# Designing a minibinder against YxlF

A tyrosine on one of the target's helices is the landmark of this site, with both a helix and loops of the binder gathered around its ring. The target is YxlF, a putative ABC transporter ATP-binding protein from Pseudomonadota (possibly just one domain of it), and the binder has 94 residues. All structures and binding outcomes here are computed, with no measurements behind them.

Target sequence: MDQILLPLEIKNITKSFNEHKVLKDVSLSVNQGEIFGLIGLNGVGKTTLIKIILDLLKQDDGSCNFFGIDNTSTNSRENISYLPEKFYPSQFLTGKEFLSLTLSYHKKDYDDVAVNMLAEKLGLDFKVLDNKIGKYSKGMGQKLGLLSVFLCQSPLMILDEPMSGLDPSARIQLKNMLLNYITSSNKTVFFSSHILSDIDEICNRIAVIDDGNLIFLGTPARFKKYYNESSLEQAFIKAIKKDESIFP

Starting binder: GRRTVLTLDIELEVRPSRRERAKRVLERLARILARRFDVKVVIERLEGNRIRLIFRSERTGRTVRINIVLKDGFNFPFLNGGEEIDRELERLAQ

Here is the predicted structure of the unmutated complex.
């Protein structure tokens, strides 16, 4: 029978820097067609895990696969797009030039209609794309980075803190854009966030990391029910204070 | 000029299957920046995963040589390294 290849599968990942254990045996998998959220406080290992997933940092032990292919294999990366937490395109390019170059790298043509429509959804006036990136605010730069990743149409989209720097209207639109993105049967989103209200609204499943441990894996609803809370934030506070795994 | 050449060594992370496309994208980037700063650019494709961009100001004779090594990774060539290239081209153009 046909084997369903998981967009992302992580098994027993460990990582230490000197004697400090940052990841302490983390396993999770992401299903095709879902929005998966990785949540935890800043500094608990989220970015370290993302870097290991992307083979930008070598784990001490464990494995990671994209669609059944080991993440260290050169072919594993063709179906992935990635927005890092911080990125610095040349400030002397216009937004349009940056998008055109990025799309060309990803074997895509620049579609004015698609680009302008997505830019307007994020509250980035399409005329701003004619301006040099050096004139952009932090929020405009974030929107430009998001545009570049959405336009690539990759089967797996990995986003590190994608809401950072966005105004409230843009955050709402990004959530809608993510929900629309997965309506294709072959599209999947994995993102990190420390803003739990955003996660509750759009994520099919979540992983909660605290002190290098995966302390929960499941739906937001199950997480809230386990801690008898109506908000994800309250459940999270209880979870990190109890310092125990919730995989019964 | 021959008397003032600054050399930068930069690593950019590209996907292995897209190495040639990354070189073409870097060539386009270099031409855009050369026009923007009103300098000349010479582009040299080196063996393997390397490309060299040579920017020259005809006004001052100064030259910035940028040696780029394309290593395997996920980042766009333009998400990292742009600040360093910008800084040196600003200094070149004055």
């Amino acid at each position: 029978m046909d084997q369903i290849l998981l967009p992302l599968e992580i098994k027993n990942i460990t990582k230490s820097f000197n004697e400090h254990k940052v990841l302490k045996d983390v396993s999770l998998s992401v299903n095709q067609g879902e929005i998966f959220g990785l949540i935890g406080l800043n500094g608990v290992g989220k970015t370290t895990l993302i870097k290991i997933i992307l083979d930008l940092l070598k784990q001490d032990d464990g494995s990671c696969n994209f669609f059944g292919i080991d993440n260290t294999s050169t072919n594993s990366r063709e179906n992935i797009s990635y927005l890092p937490e911080k990125f610095y395109p040349s400030q002397f390019l216009t937004g349009k030039e940056f998008l055109s170059l990025t799309l060309s790298y990803h074997k895509k043509d620049y579609d004015d209609v698609a680009v302008n429509m997505l830019a307007e959804k994020l509250g980035l006036d399409f005329k701003v794309l004619d301006n040099k990136i050096g004139k952009y605010s932090k929020g405009m730069g974030q929107k430009l980075g998001l545009l570049s990743v959405f336009l690539c149409q990759s089967p797996l989209m990995i986003l590190d803190e994608p809401m950072s720097g966005l105004d409230p209207s843009a955050r709402i639109q990004l959530k809608n854009m993510l929900l629309n993105y997965i309506t294709s049967s072959n599209k999947t989103v994995f993102f990190s966030s420390h803003i739990l209200s955003d996660i509750d609204e759009i994520c099919n499943r979540i992983a909660v990391i605290d002190d290098g441990n995966l302390i929960f894996l499941g739906t937001p609803a199950r997480f809230k029910k386990y801690y008898n809370e109506s908000s994800l934030e309250q459940a999270f506070i209880k979870a990190i204070k109890k310092d125990e795994s919730i995989f019964p | 000029g021959r008397r003032t050449v600054l050399t930068l060594d930069i690593e950019l992370e590209v996907r292995p299957s897209r190495r040639e496309r990354a070189k073409r994208v870097l060539e386009r980037l270099a031409r855009i920046l050369a026009r923007r700063f009103d300098v000349k650019v010479v582009i040299e494709r080196l063996e393997g995963n390397r490309i060299r961009l040579i920017f020259r100001s005809e006004r001052t004779g100064r030259t910035v040589r940028i040696n780029i090594v394309l290593k395997d990774g996920f980042n766009f060539p333009f998400l990292n390294g742009g600040e360093e290239i910008d800084r040196e081209l600003e200094r070149l153009a004055q």

Each mutant is compared with the parent sequence, meaning the best design up to that point.

## The loop and helix facing target Y105 and E97

We begin with R15I. Binder R15, in a loop, lies against target R77 and hydrogen bonds to the backbone of R77 and I80, while its own backbone bonds to target Y105. The predicted effect of R15I is that binding gets stronger, and this mutant becomes the parent sequence.

Isoleucine gives up the bonds to R77 and I80 but keeps the other contacts. Elsewhere, binder R18 gains a bond to the backbone of target E78, and binder R35 forms a salt bridge with target E97. Removing a positive charge from beside R77 may be what helps.

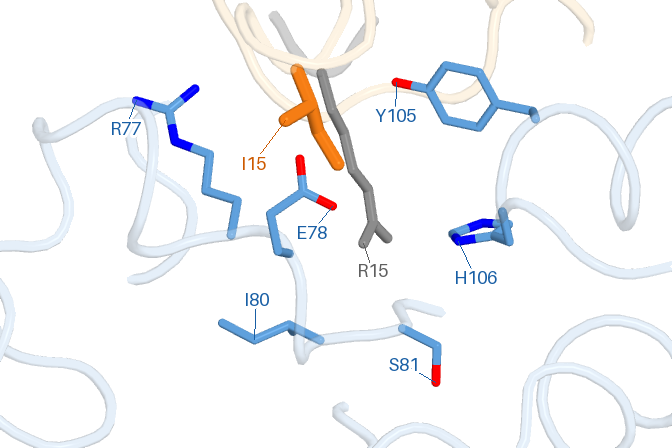
R15I near target R77, I80 and Y105, with the old side chain in gray, the new one in orange and target residues in blue. In every panel, a dashed line is a polar contact in that particular model; the text goes by what most predictions agree on, which may be fewer bonds.

R36M changes an arginine in the binder's first helix that forms a salt bridge with target E97, hydrogen bonds to the backbone of F92 and sits against the like-charged K132. For this mutant, predicted affinity declines, so R36 stays.

Methionine touches F92 and K132 but cannot replace the polar interactions. The R35 salt bridge and a backbone bond from binder L79 to target Y88 also disappear. Pairing with E97 seems to be worth the cost of approaching a lysine.

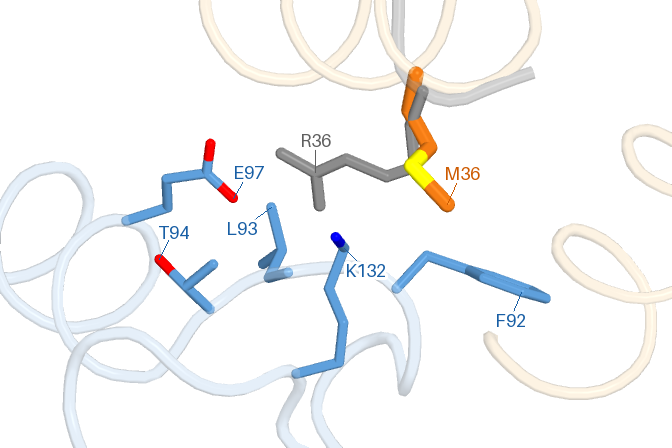
R36M with target F92, E97 and K132.

A22E replaces a small residue of the same helix that rests on target Y105. The predicted advantage goes to the parent sequence by a wide margin.

The glutamate hydrogen bonds to Y105, but binder I15 loses its backbone bond to that tyrosine, and binder R21 rearranges its contacts. The spot is probably too tight for a larger, charged side chain, even one that finds a partner.

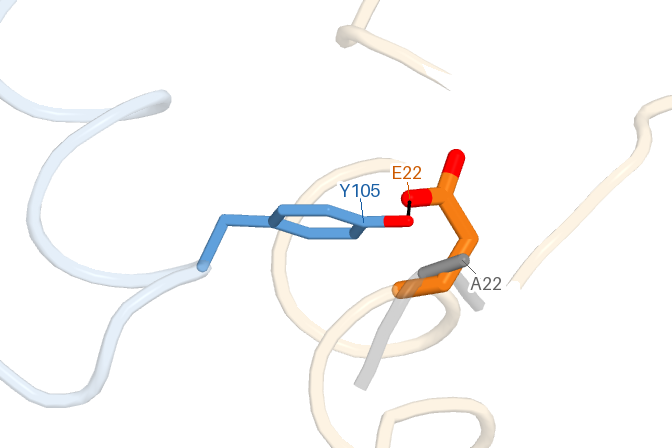
A22E beside target Y105.

Further along the helix, L29E alters a leucine nestled against target L93 and L101. As a result, a great deal of affinity is predicted to be lost.

Glutamate touches the same leucines, but they offer nothing to a charge that has to shed water to reach them, which likely explains the drop. Binder L79 also loses contact with target F87 and its backbone bond to Y88.

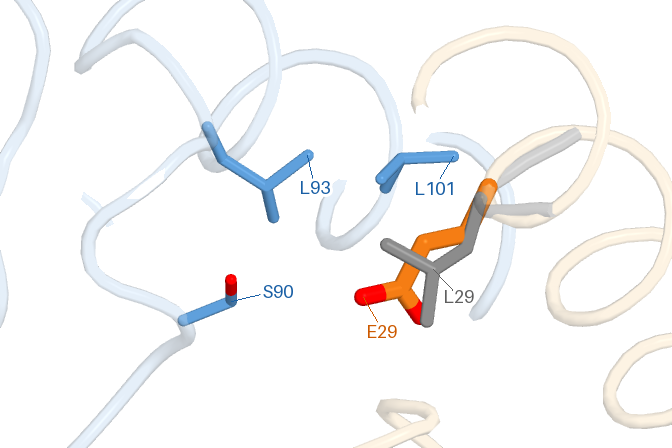
L29E with target L93 and L101.

## The long binder loop and the second helix

F76N changes a loop phenylalanine that contacts target F98, L101, T102 and Y105. Computed affinity following F76N turns out higher, and the parent sequence now carries R15I+F76N.

Asparagine touches only T102 and hydrogen bonds to it. Neighboring binder N75 now reaches target Y82, while the R35 salt bridge is lost. Giving up so much hydrophobic contact would usually hurt, but a smaller residue that pairs with the threonine may let the loop settle better.

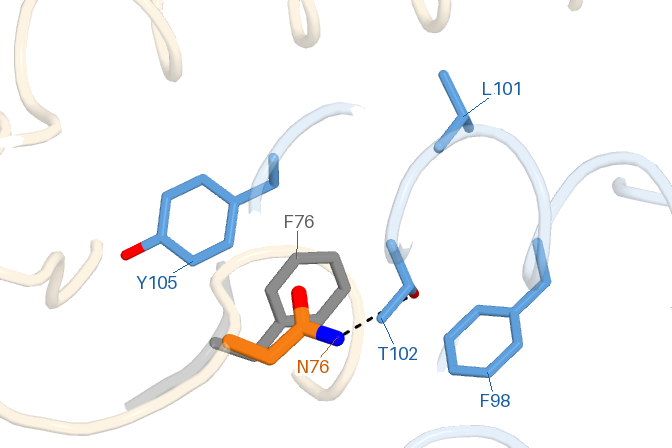
F76N among target F98, L101, T102 and Y105.

L79G removes a side chain that sits against target P84, F87 and F98, at a position whose backbone bonds to the backbone of Y88. With L79G in place, the binder is expected to hold the target more loosely, so the leucine stays.

The backbone bond survives, but the hydrophobic contacts vanish, and binder N75 and N76 lose packing too. Glycine presumably leaves this nonpolar patch uncovered and makes the loop floppier.

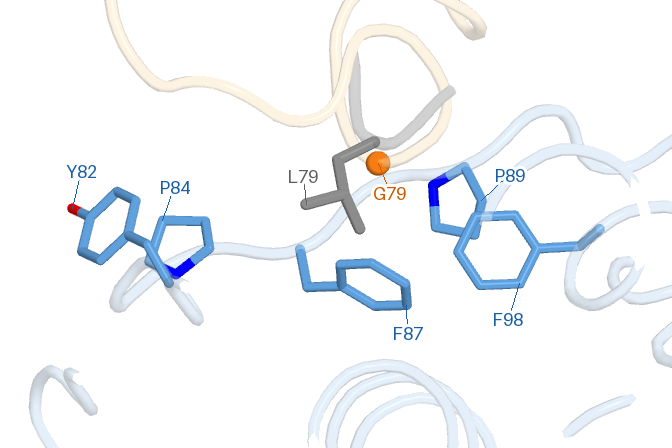
L79G with target P84, F87 and F98.

E83R reverses a charge in the binder's second helix, where the glutamate leans on target Y88. The predicted effect is binding that is neither stronger nor weaker, and the parent sequence is kept.

Arginine also leans on Y88 and extends to Q91. Neither version forms a salt bridge with the target, which may be why the sign of the charge matters little.

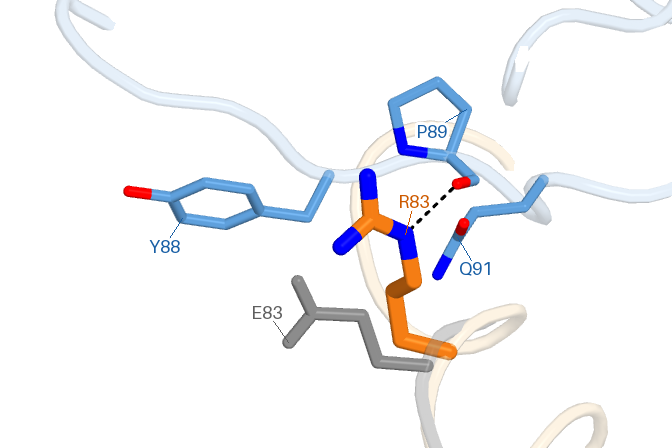
E83R near target Y88 and Q91.

Back in the loop, F74Y adds a hydroxyl to a ring surrounded by target L54, F66, R77, I80 and Y82. For this mutant, predicted affinity holds steady, and F74 is retained.

Of those partners, tyrosine keeps only Y82. The contacts do not explain why such a loss costs so little.

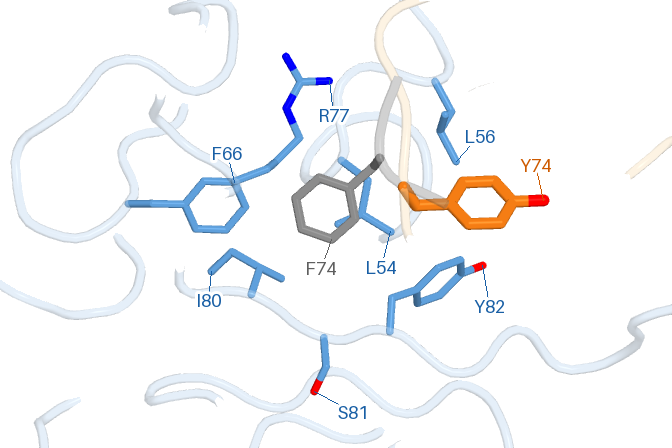
F74Y with target L54, F66, R77, I80 and Y82.

D86E lengthens an acidic side chain in the second helix. Binder D86 hydrogen bonds to target S90 and the backbone of Q91, and lies against S90 and F92. In the modelled comparison, the parent sequence comes out far ahead.

Glutamate keeps the charge and the S90 bond but misses the Q91 backbone. Binder N76 also loses its bond to target T102. The extra carbon probably puts the carboxylate out of register with this target loop.

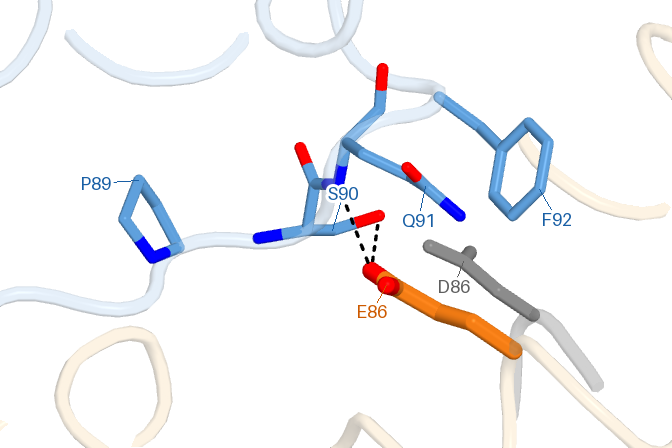
D86E against target S90, Q91 and F92.

G73A adds a methyl group to a loop glycine whose backbone hydrogen bonds to target R77. As a result, affinity is predicted to fall, and the glycine stays.

Alanine touches target L56, but the R77 bond is gone and binder N76 packs less well on target T102. Glycine can adopt backbone angles that strain other residues, and the loop may rely on that freedom.

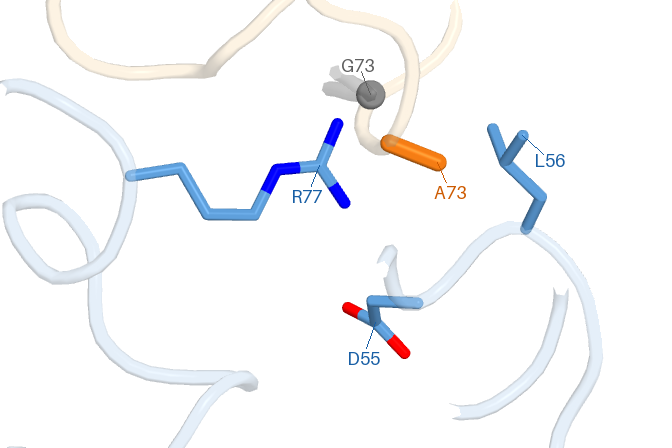
G73A near target L56 and R77.

## Around target K107 and S90

R18Y replaces a loop arginine that forms a salt bridge with target E78, hydrogen bonds to H106, touches Y105 and lies near the positive K107. Predicted affinity following R18Y is essentially unchanged, so the parent sequence stands.

Tyrosine lies against E78, Y105 and H106 without the salt bridge or hydrogen bond. Ring packing and relief from the nearby like charge may offset those losses.

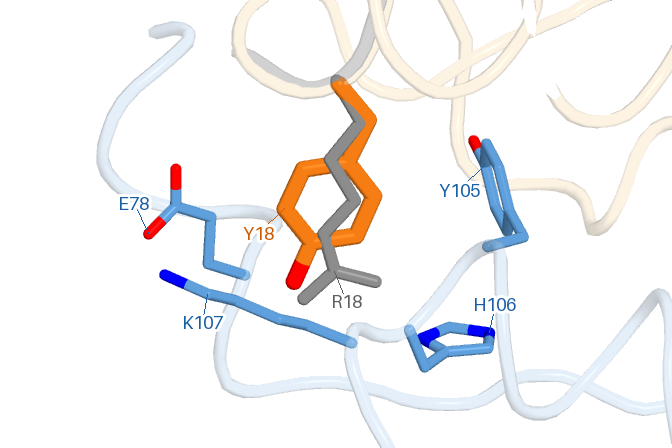
R18Y with target E78, Y105, H106 and K107.

D86M puts a flexible, nonpolar side chain in place of the aspartate that bonds to target S90 and Q91. With this mutation, the binder is expected to bind much more loosely.

Methionine touches only target F92, and both hydrogen bonds are lost. Contact with the aromatic ring apparently cannot stand in for them.

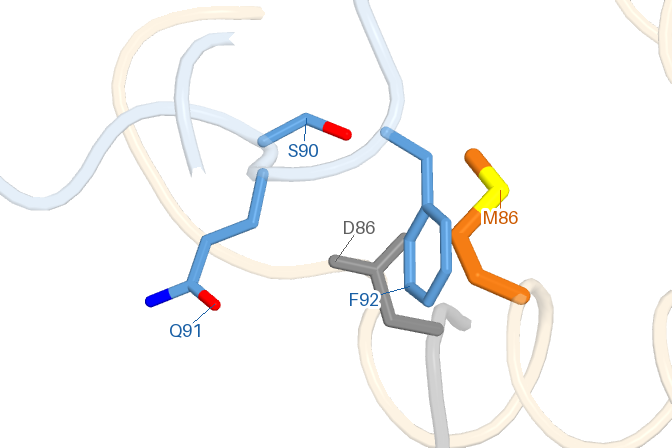
D86M beside target S90, Q91 and F92.

R21I changes an arginine in the first helix that bonds to the backbone of target S104 and lies along Y105 and K107. The expected effect is binding about as strong as before, and the mutation is not carried forward.

Isoleucine loses the hydrogen bond but still reaches Y105 and K107. This suggests that nonpolar bulk can do the job here, perhaps helped by removing a charge next to the lysine.

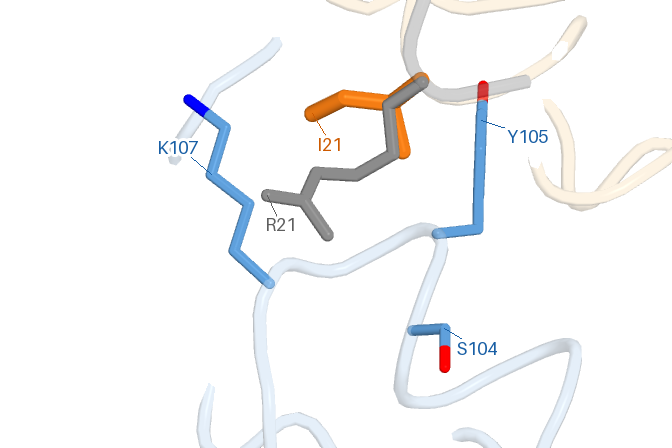
R21I with target S104, Y105 and K107.

D86L tries a branched hydrophobic residue, close to aspartate in shape, at the position bonded to target S90 and Q91. For this mutant, computed affinity declines sharply.

Leucine touches only F92, and a new backbone bond between binder G81 and target Y88 does not compensate. Glutamate, methionine and leucine all lose the Q91 backbone bond, so the position seems to need both aspartate's polarity and its short reach.

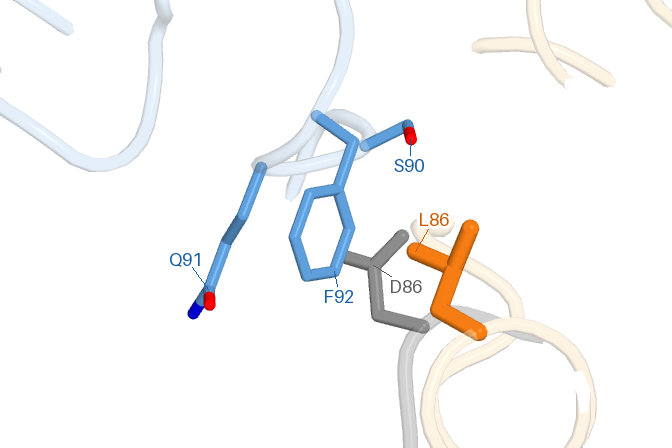
D86L facing target S90, Q91 and F92.

R21A trims the arginine that contacts target S104, Y105 and K107 down to a methyl group. Here the predicted advantage goes to the parent sequence.

Alanine keeps only Y105, and binder N75 and N76 lose packing as well. Since isoleucine also lacks the S104 bond and is tolerated, the likelier cause is too little bulk to reach K107.

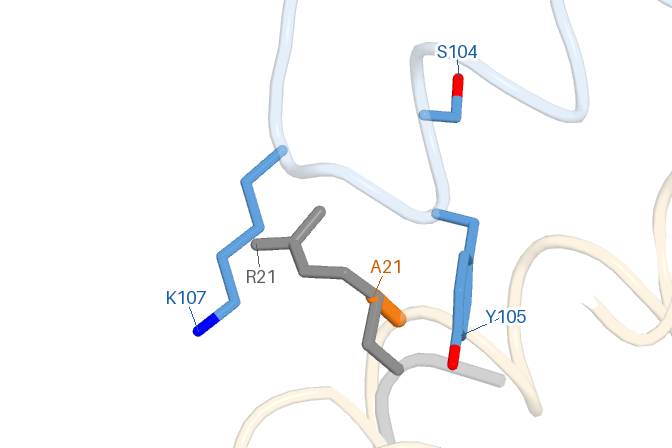
R21A near target S104, Y105 and K107.

## The edge near target D55

D72H changes a binder strand residue that only grazes target R77. As a result, affinity is predicted to be lost, and D72 is kept.

Histidine makes just a glancing contact with target D55. Aspartate may benefit from a longer-range attraction to R77, but contacts this faint do not explain the result.

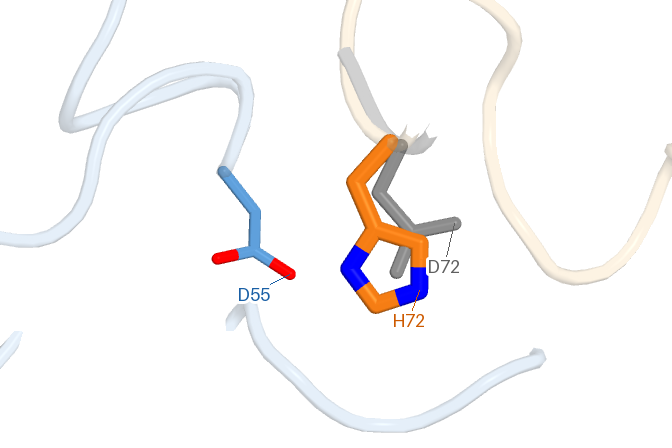
D72H near target D55, with the old binder laid onto the new pose.

## What this surface asks of a binder

The best design overall is R15I+F76N. It is predicted to bind much better than the starting binder, with a confidently modelled interface.

Final binder: GRRTVLTLDIELEVIPSRRERAKRVLERLARILARRFDVKVVIERLEGNRIRLIFRSERTGRTVRINIVLKDGFNNPFLNGGEEIDRELERLAQ

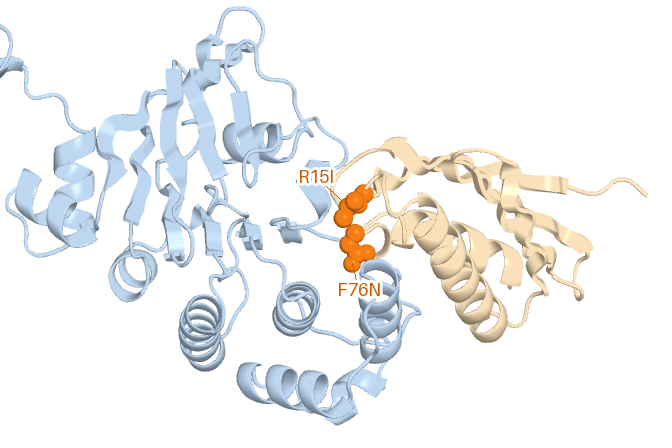
The whole final complex, with the target in pale blue, the binder in pale orange and the side chains that differ from the start as orange spheres.

The predictions favor nonpolar cover for the target's hydrophobic surface: a small residue at binder position 22 against Y105, leucine at 29 against L93 and L101, and leucine at 79 against P84, F87 and F98. They also favor isoleucine over arginine at 15, beside target R77, and enough bulk at 21 to reach target K107.

Among polar contacts, they favor aspartate at binder position 86 for target S90 and Q91, arginine at 36 for target E97 and the F92 backbone, and asparagine at 76 for target T102. Binder G73 and D72 are best left alone, while positions 18, 74 and 83 each tolerate the replacement tried.

The changes to avoid, according to these predictions, are glutamate at 22 or 29, stripping the side chain from 21 or 79, and anything longer or greasier than aspartate at 86.